# Nanobody changes against a YbaB/EbfC family protein

The target is a bacterial YbaB/EbfC family nucleoid-associated protein.

Target sequence: MTTPMDFSSLGSFLPGLNELPAKLEKMQKRTASEVVTAETGGGMVTIEATANMRIRRITLSKSLTDLSDPEMTEDLLAACFNLVIDRCREKSQSIAAEELGPMASFLQNNPLF

Starting nanobody, numbered sequentially rather than by an antibody scheme: QVQLVESGGGLVQPRGSLRLSCAASGFTSSIFLMSWYRQAPGKEREMVSTINIRSGETNYSDSVKGRFTISRDNAKNTVYLHMNSLKPEDTAVYYCNAETRSTNPWGQGTQVTVSS

Here is the predicted structure of the unmutated complex.
């Protein structure tokens, strides 16, 4: 049977599609609350962020501040920001796979539009 | 890209000495810091020592101060960890790390075993 797809009945052909709005909401909430951290210089700089790339905390160690070395501090900060950005990206991808994996794979293989 | 190759690990008796080497290759001019870390079985990886490549300034964890010395040979792009007065609790895989503003490469690790 190759009847045209009735969009009102699409949920019966695509199990889990009617759950998609809730999964997207859960994904957004998780990326806003789940935390990643990065450190550089063996802990001289630590940055904590949520997976949606909102910085929560930056910590500079006493040993770094005692050095009074602005070039080293700038290097460590740049390195740590880039590292935490990479980890936020990885965490967001992991969250998306956990919440949307079957749906993303199904939609990729069956483009409805 | 920066690649790191560690060497010098092995089996050593307590109170013995060992020298680890970490040779950096690739875009080494971008490296501002090199470090040694270690990870014992069942424990978290911990910093052992760091060296600022430009200034030569060094830092050590409390557990190794006075026993370990980090040094550099900028002409060879190589950092050393001189380990003296070794103890069984120093047994771990030792990792070299380099830091640039954009990357944080690690070596493969070298096993150090201090048998009692």
């Amino acid at each position: 049977m190759t009847t045209p797809m009735d969009f009102s009945s699409l949920g019966s052909f695509l199990p889990g599609l009617n759950e998609l709005p809730a999964k997207l909401e859960k994904m957004q909430k998780r990326t806003a609350s789940e935390v990643v951290t990065a450190e550089t210089g063996g802990g001289m700089v630590t940055i904590e962020a949520t997976a949606n790339m909102r910085i929560r905390r930056i910590t500079l160690s006493k040993s770094l501040t005692d050095l009074s070395d602005p070039e080293m501090t700038e290097d460590l900060l740049a390195a740590c920001f880039n590292l935490v950005i990479d980890r936020c990206r990885e965490k967001s991808q992991s969250i998306a796979a956990e919440e949307l994996g079957p749906m993303a794979s199904f939609l990729q293989n069956n483009p409805l539009f | 890209q920066v690649q790191l190759v560690e060497s010098g690990g092995g089996l050593v008796q307590p109170r013995g000495s060992l020298r680890l080497s970490c040779a950096a290759s690739g875009f080494t001019s971008s490296i501002f810091l090199m470090s040694w870390y270690r990870q014992a079985p069942g424990k978290e990886r911990e910093m052992v020592s760091t060296i600022n490549i430009r200034s030569g300034e060094t830092n050590y964890s409390d557990s190794v101060k006075g026993r370990f010395t980090i040094s550099r040979d900028n002409a060879k792009n190589t950092v050393y960890l001189h380990m003296n007065s070794l103890k069984p609790e120093d047994t771990a895989v030792y990792y070299c790390n380099a830091e640039t503003r954009s990357t944080n490469p690690w070596g493969q690790g070298t096993q150090v075993t201090v048998s009692s």

All structures and binding outcomes here come from a computed assessment of each variant's interface, not from measurements.

## Trial 1: R54E

R54E, in the binder's CDR2, is expected to reduce affinity sharply. In the starting design, R54 lies against target E71 and forms salt bridges with E71 and D75 on a target helix. The variant cannot be placed reliably, so its contacts are unknown, but a glutamate facing these acids probably turns attraction into repulsion. The starting design remains the current lead.

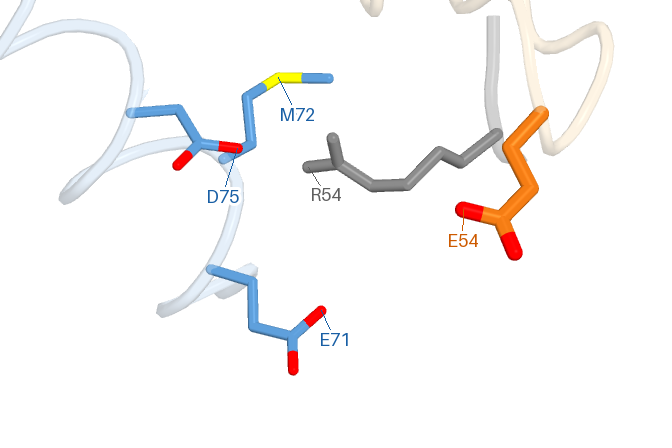
R54E beside target E71, M72 and D75, with the old side chain in gray, the new one in orange and target residues in blue. Only one of the repeated predictions is pictured each time, with dashes for its possible hydrogen bonds; the text follows the consensus of the predictions, so the two can differ.

## Trial 2: F32K

With F32K in CDR1, computed binding drops steeply. The binder's phenylalanine rests on target M72, D75, L76 and A79, a largely nonpolar helix surface. The lysine variant has no dependable bound structure. Losing the ring and pushing a charge into this patch are both plausible costs, and F32 stays.

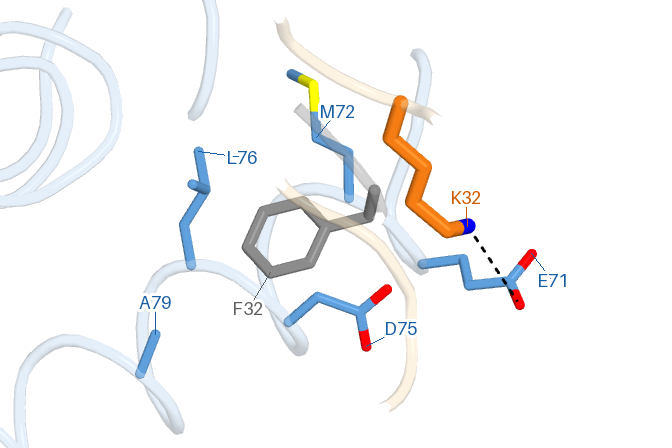
F32K with target E71, M72, D75, L76 and A79.

## Trial 3: F32L and E57L

Pairing F32L in CDR1 with E57L in CDR2 greatly reduces predicted binding. In the current lead, F32 covers the target helix and E57 leans on target L67. Where the leucines would sit is uncertain. Leucine may be a poor substitute for the broad aromatic ring, but either change could be responsible, and neither is kept.

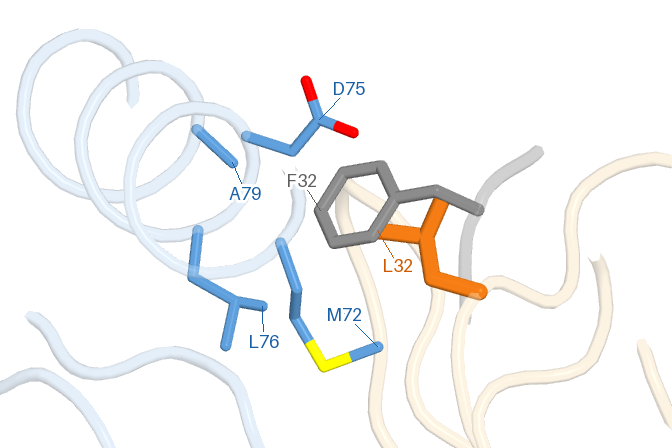
F32L with target M72, D75, L76 and A79.

## Trial 4: E99Q

Computed binding goes down with E99Q in CDR3. Binder E99 contacts target T40 and hydrogen-bonds to the backbone of G41 in the adjoining loop. Q99 keeps T40 and reaches target A79, but loses the hydrogen bond. Binder F32 also parts from A79, and binder L33 from G41. The carboxylate seems to suit this backbone better than an amide, and E99 is retained.

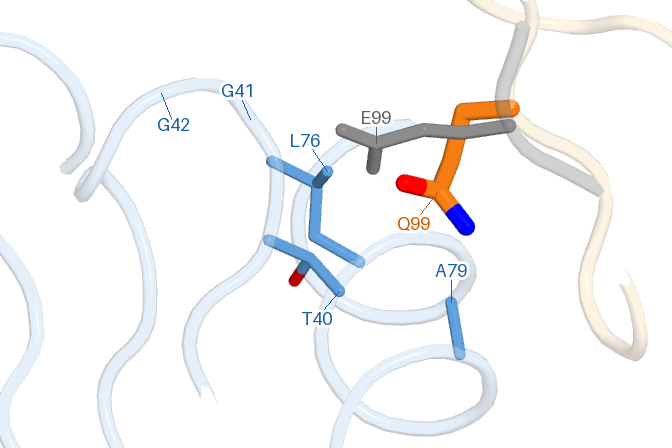
E99Q with target T40, G41, G42, L76 and A79.

## Trial 5: S102N

S102N in CDR3 leaves predicted binding essentially unchanged. The serine only grazes target N82, whereas the asparagine forms a hydrogen bond with it. That bond may do little more than replace those both groups would make with water. The change is not carried forward.

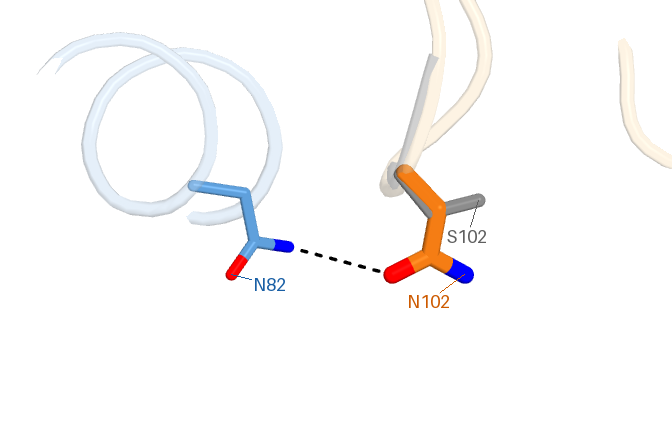
S102N with target N82.

## Trial 6: R101S

Predicted binding is much reduced by R101S in CDR3. The arginine lies along target D75 and A78 and forms a salt bridge with D75. Serine preserves only the backbone hydrogen bond to target N82.

Elsewhere, binder L33, M47 and E57 lose their respective contacts with target G41, G42 and L67. Binder Y37 settles against G42, while E57 ends up near the like-charged target D69. The arginine probably helps position the whole nanobody, and it stays.

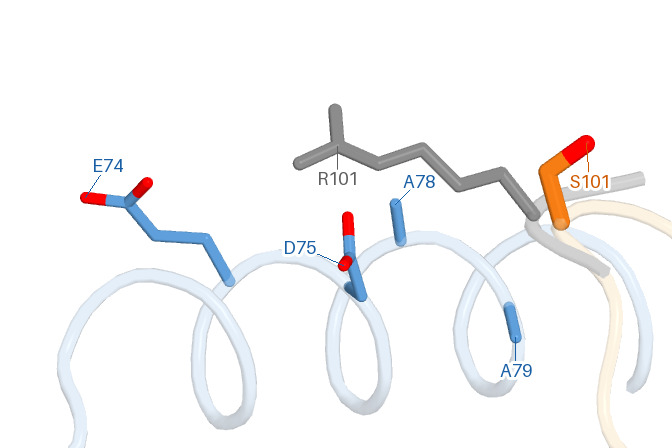
R101S with target E74, D75, A78 and A79.

## Trial 7: F32D and E99G

Together, F32D in CDR1 and E99G in CDR3 are expected to weaken affinity severely. They remove both the ring that covers the target helix and the side chain that bonds to the backbone of target G41, and no reliable complex emerges. An aspartate near target D75 could add repulsion, though the effects cannot be separated. Both changes are dropped.

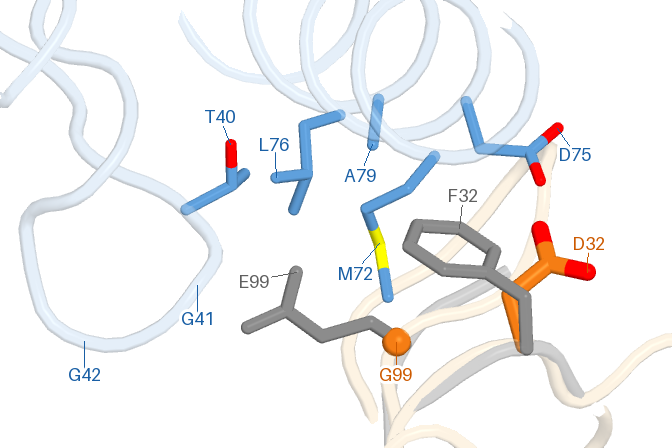
F32D and E99G laid onto the earlier design's pose, with target T40, G41, G42, M72, D75, L76 and A79.

## Trial 8: T50L and R54K

With T50L and R54K, both in CDR2, computed binding goes up. Binder T50 hardly reaches target G41 and M44, while L50 fits against both. K54 keeps the salt bridges to target E71 and D75 without arginine's close fit against E71. Binder F32 loses contact with target M72, and the framework residue Y37 loses its hydrogen bond to the backbone of target G42.

Leucine plausibly fills a nonpolar gap while lysine preserves the charge pairing, but neither is tested alone. This variant becomes the current lead.

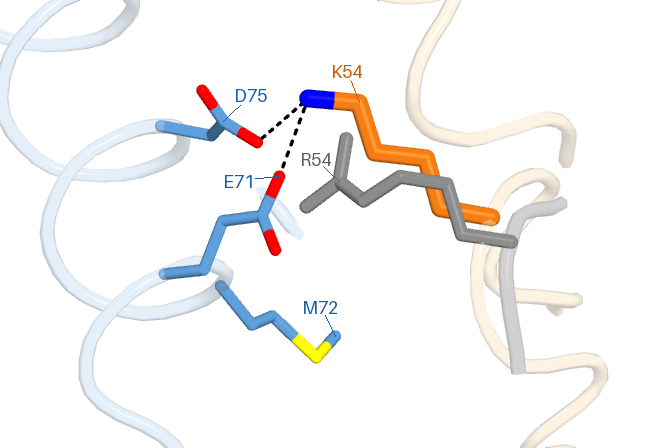
R54K with target E71, M72 and D75.

## Trial 9: N59Y

N59Y in CDR2 makes no appreciable difference to predicted binding. In the current lead, N59 skims target M44 and S63, and the tyrosine makes fuller contact with M44. The added contact apparently contributes little overall, and N59 stays.

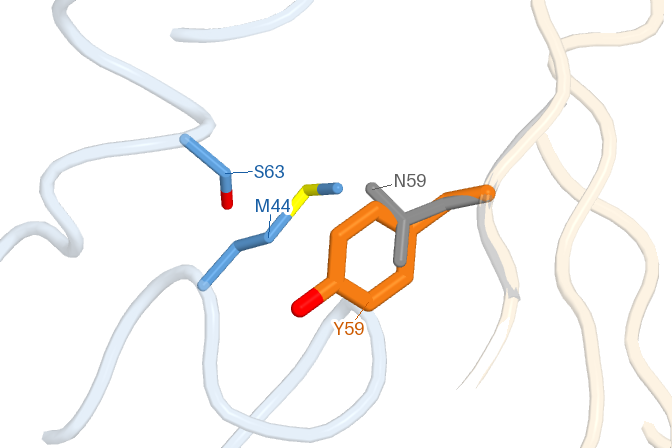
N59Y with target M44 and S63.

## Trial 10: S102P

Computed binding falls heavily with S102P in CDR3. The serine makes only glancing contact with target N82 and D86, yet the proline variant has no trustworthy placement. Since asparagine is tolerated here, a backbone effect seems likely: proline restricts the chain and removes an amide hydrogen right beside binder R101. The change is discarded.

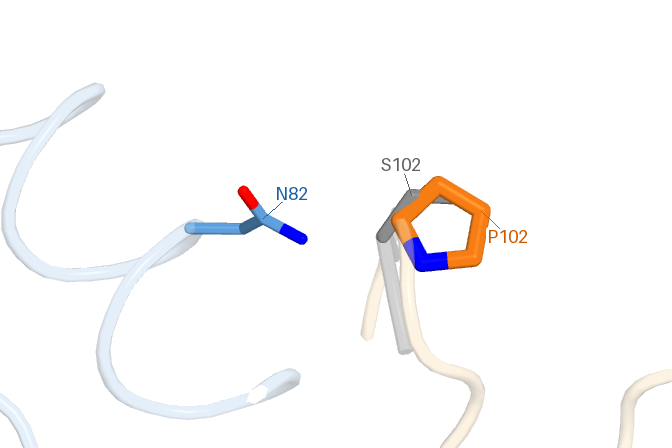
S102P with target N82.

## Trial 11: L50N and R101S

L50N in CDR2 combined with R101S in CDR3 strongly reduces predicted binding. The pair takes away the leucine lying against target G41 and M44 and the arginine paired with target D75. The new contacts cannot be assigned with confidence. R101S alone causes a large predicted loss in trial 6 and may suffice here, leaving the effect of L50N unknown. The current lead stands.

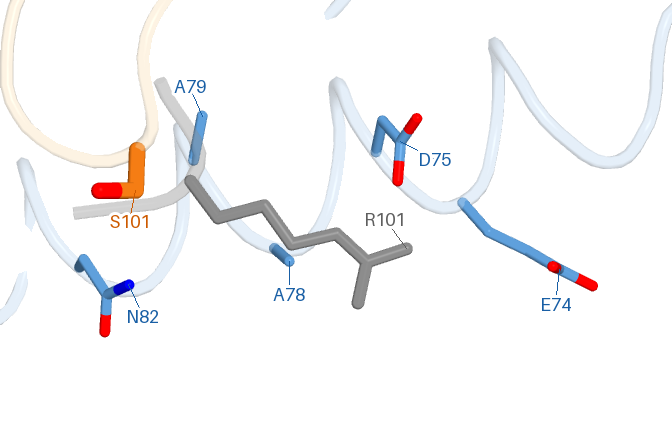
R101S with target E74, D75, A78, A79 and N82.

## Trial 12: N104Q

N104Q in CDR3 is expected to enhance affinity. The asparagine sits against target L83, whereas glutamine, with the same amide on a longer arm, only brushes target T40, A79 and L83. These lighter contacts do not explain the gain. N104Q joins T50L and R54K in the current lead.

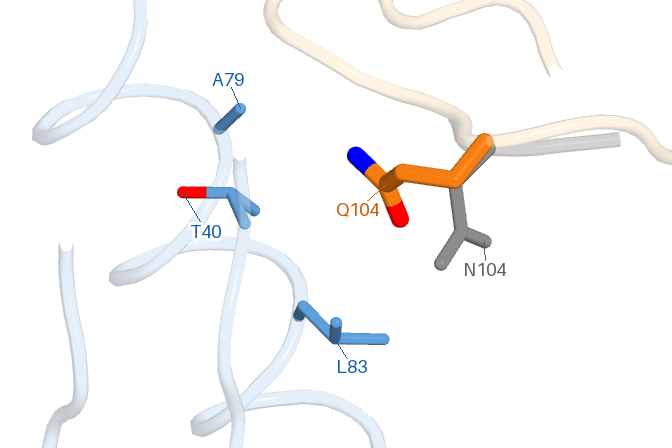
N104Q with target T40, A79 and L83.

## Trial 13: S55R and R101S

When S55R in CDR2 accompanies R101S in CDR3, computed binding goes far down. Binder S55 is just within reach of target D69, and R101 supplies a salt bridge to target D75. An arginine at 55 could in principle pair with D69, but the modelled complex is too uncertain to tell. Losing R101 may again account for the result, and neither change is adopted.

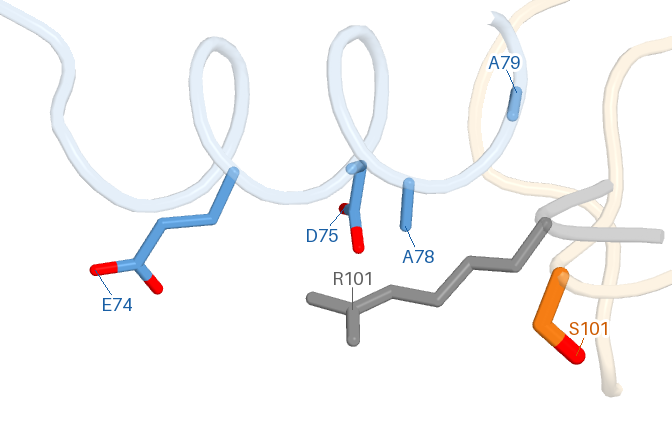
R101S laid onto the earlier design's pose, with target E74, D75, A78 and A79.

## Trial 14: N59Y

Predicted binding is about the same when N59Y is made in the current lead, which now carries Q104. Here binder N59 already rests against target M44, and tyrosine keeps that contact while adding target M72. As in trial 9, covering more methionine surface brings no clear benefit, and the asparagine remains.

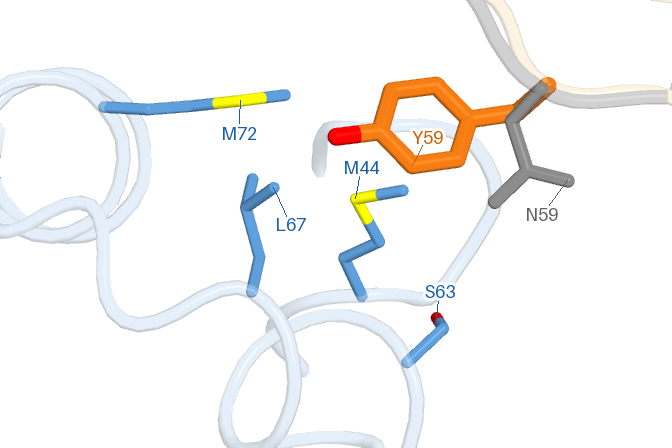
N59Y with target M44, S63, L67 and M72.

## Trial 15: E99V

A large loss of affinity is expected from E99V in CDR3. Valine gives up the contact with target T40 and the hydrogen bond to the G41 backbone, leaving only a faint touch on target A79. Binder N59 also separates from target M44. Taken with E99Q, this suggests that the position needs both reach and a strong hydrogen-bond acceptor. Valine has neither, and E99 stays.

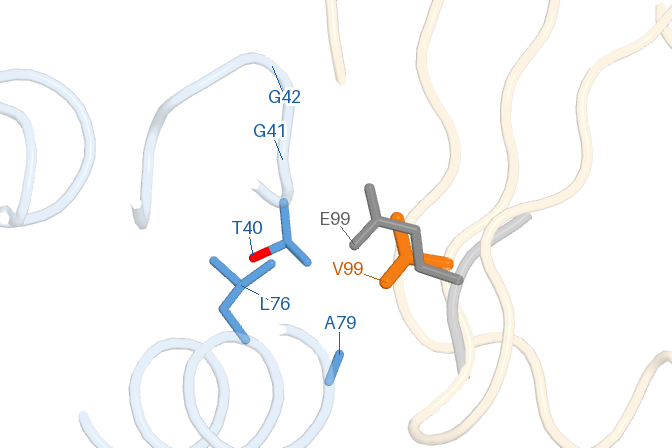
E99V with target T40, G41, G42, L76 and A79.

## Trial 16: E57R

E57R in CDR2 reduces predicted binding. The glutamate scarcely meets target L67 in the current lead, while arginine hydrogen-bonds to its backbone. Binder L33 gains contact with target M72 and binder N52 bonds to target D69, but binder N59 loses target M44. This exchange of contacts does not readily explain the decline. The change is not kept.

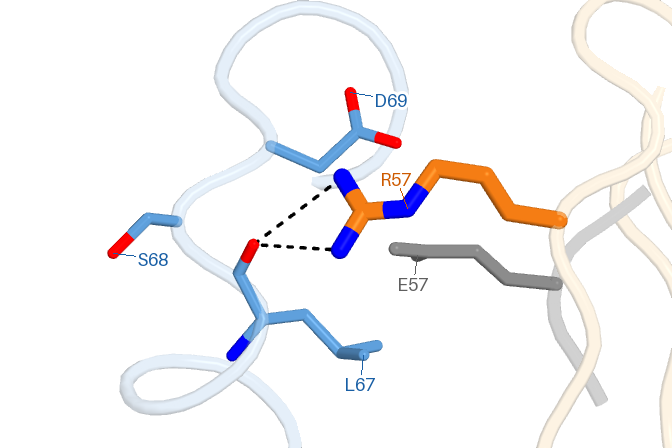
E57R with target L67, S68 and D69.

## The final design: T50L, R54K and N104Q

The best design overall is the one from trial 12. Its predicted binding is improved over the start, and its interface is modelled with moderate confidence.

Final sequence: QVQLVESGGGLVQPRGSLRLSCAASGFTSSIFLMSWYRQAPGKEREMVSLINIKSGETNYSDSVKGRFTISRDNAKNTVYLHMNSLKPEDTAVYYCNAETRSTQPWGQGTQVTVSS

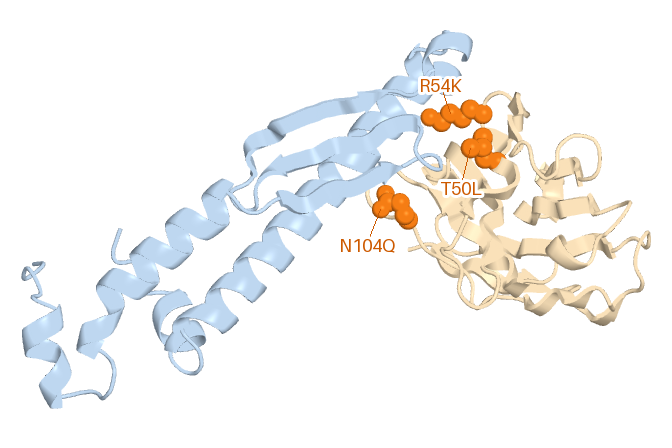
The whole final complex, with the target in pale blue, the binder in pale orange and the side chains changed by T50L, R54K and N104Q as orange spheres.

## What this target wants from a binder

The predictions favor positive side chains facing the acids on the target helix: lysine or arginine at binder position 54 for target E71 and D75, and arginine at 101 for D75. Beside these, they favor phenylalanine at binder position 32, lying over target D75, L76 and A79.

Around the target's glycine loop, the preferred binder has glutamate at 99, bonding to the G41 backbone, and leucine at 50, against G41 and M44, although leucine's benefit is seen only together with K54. Binder Y37 bonds to the target G42 backbone again in the final model, while binder N52 and N59 meet target M72 and M44. Glutamine is favored at binder position 104 for reasons the contacts leave open.

On the binder, the predictions argue against an acid at 54, a charge at 32, serine at 101, glutamine or valine at 99, proline at 102 and arginine at 57. Extra contacts alone are a poor guide, since Y59 and N102 add them without raising computed binding. The favored designs keep the salt bridges, the aromatic contact and the hydrogen bond to the target G41 backbone together.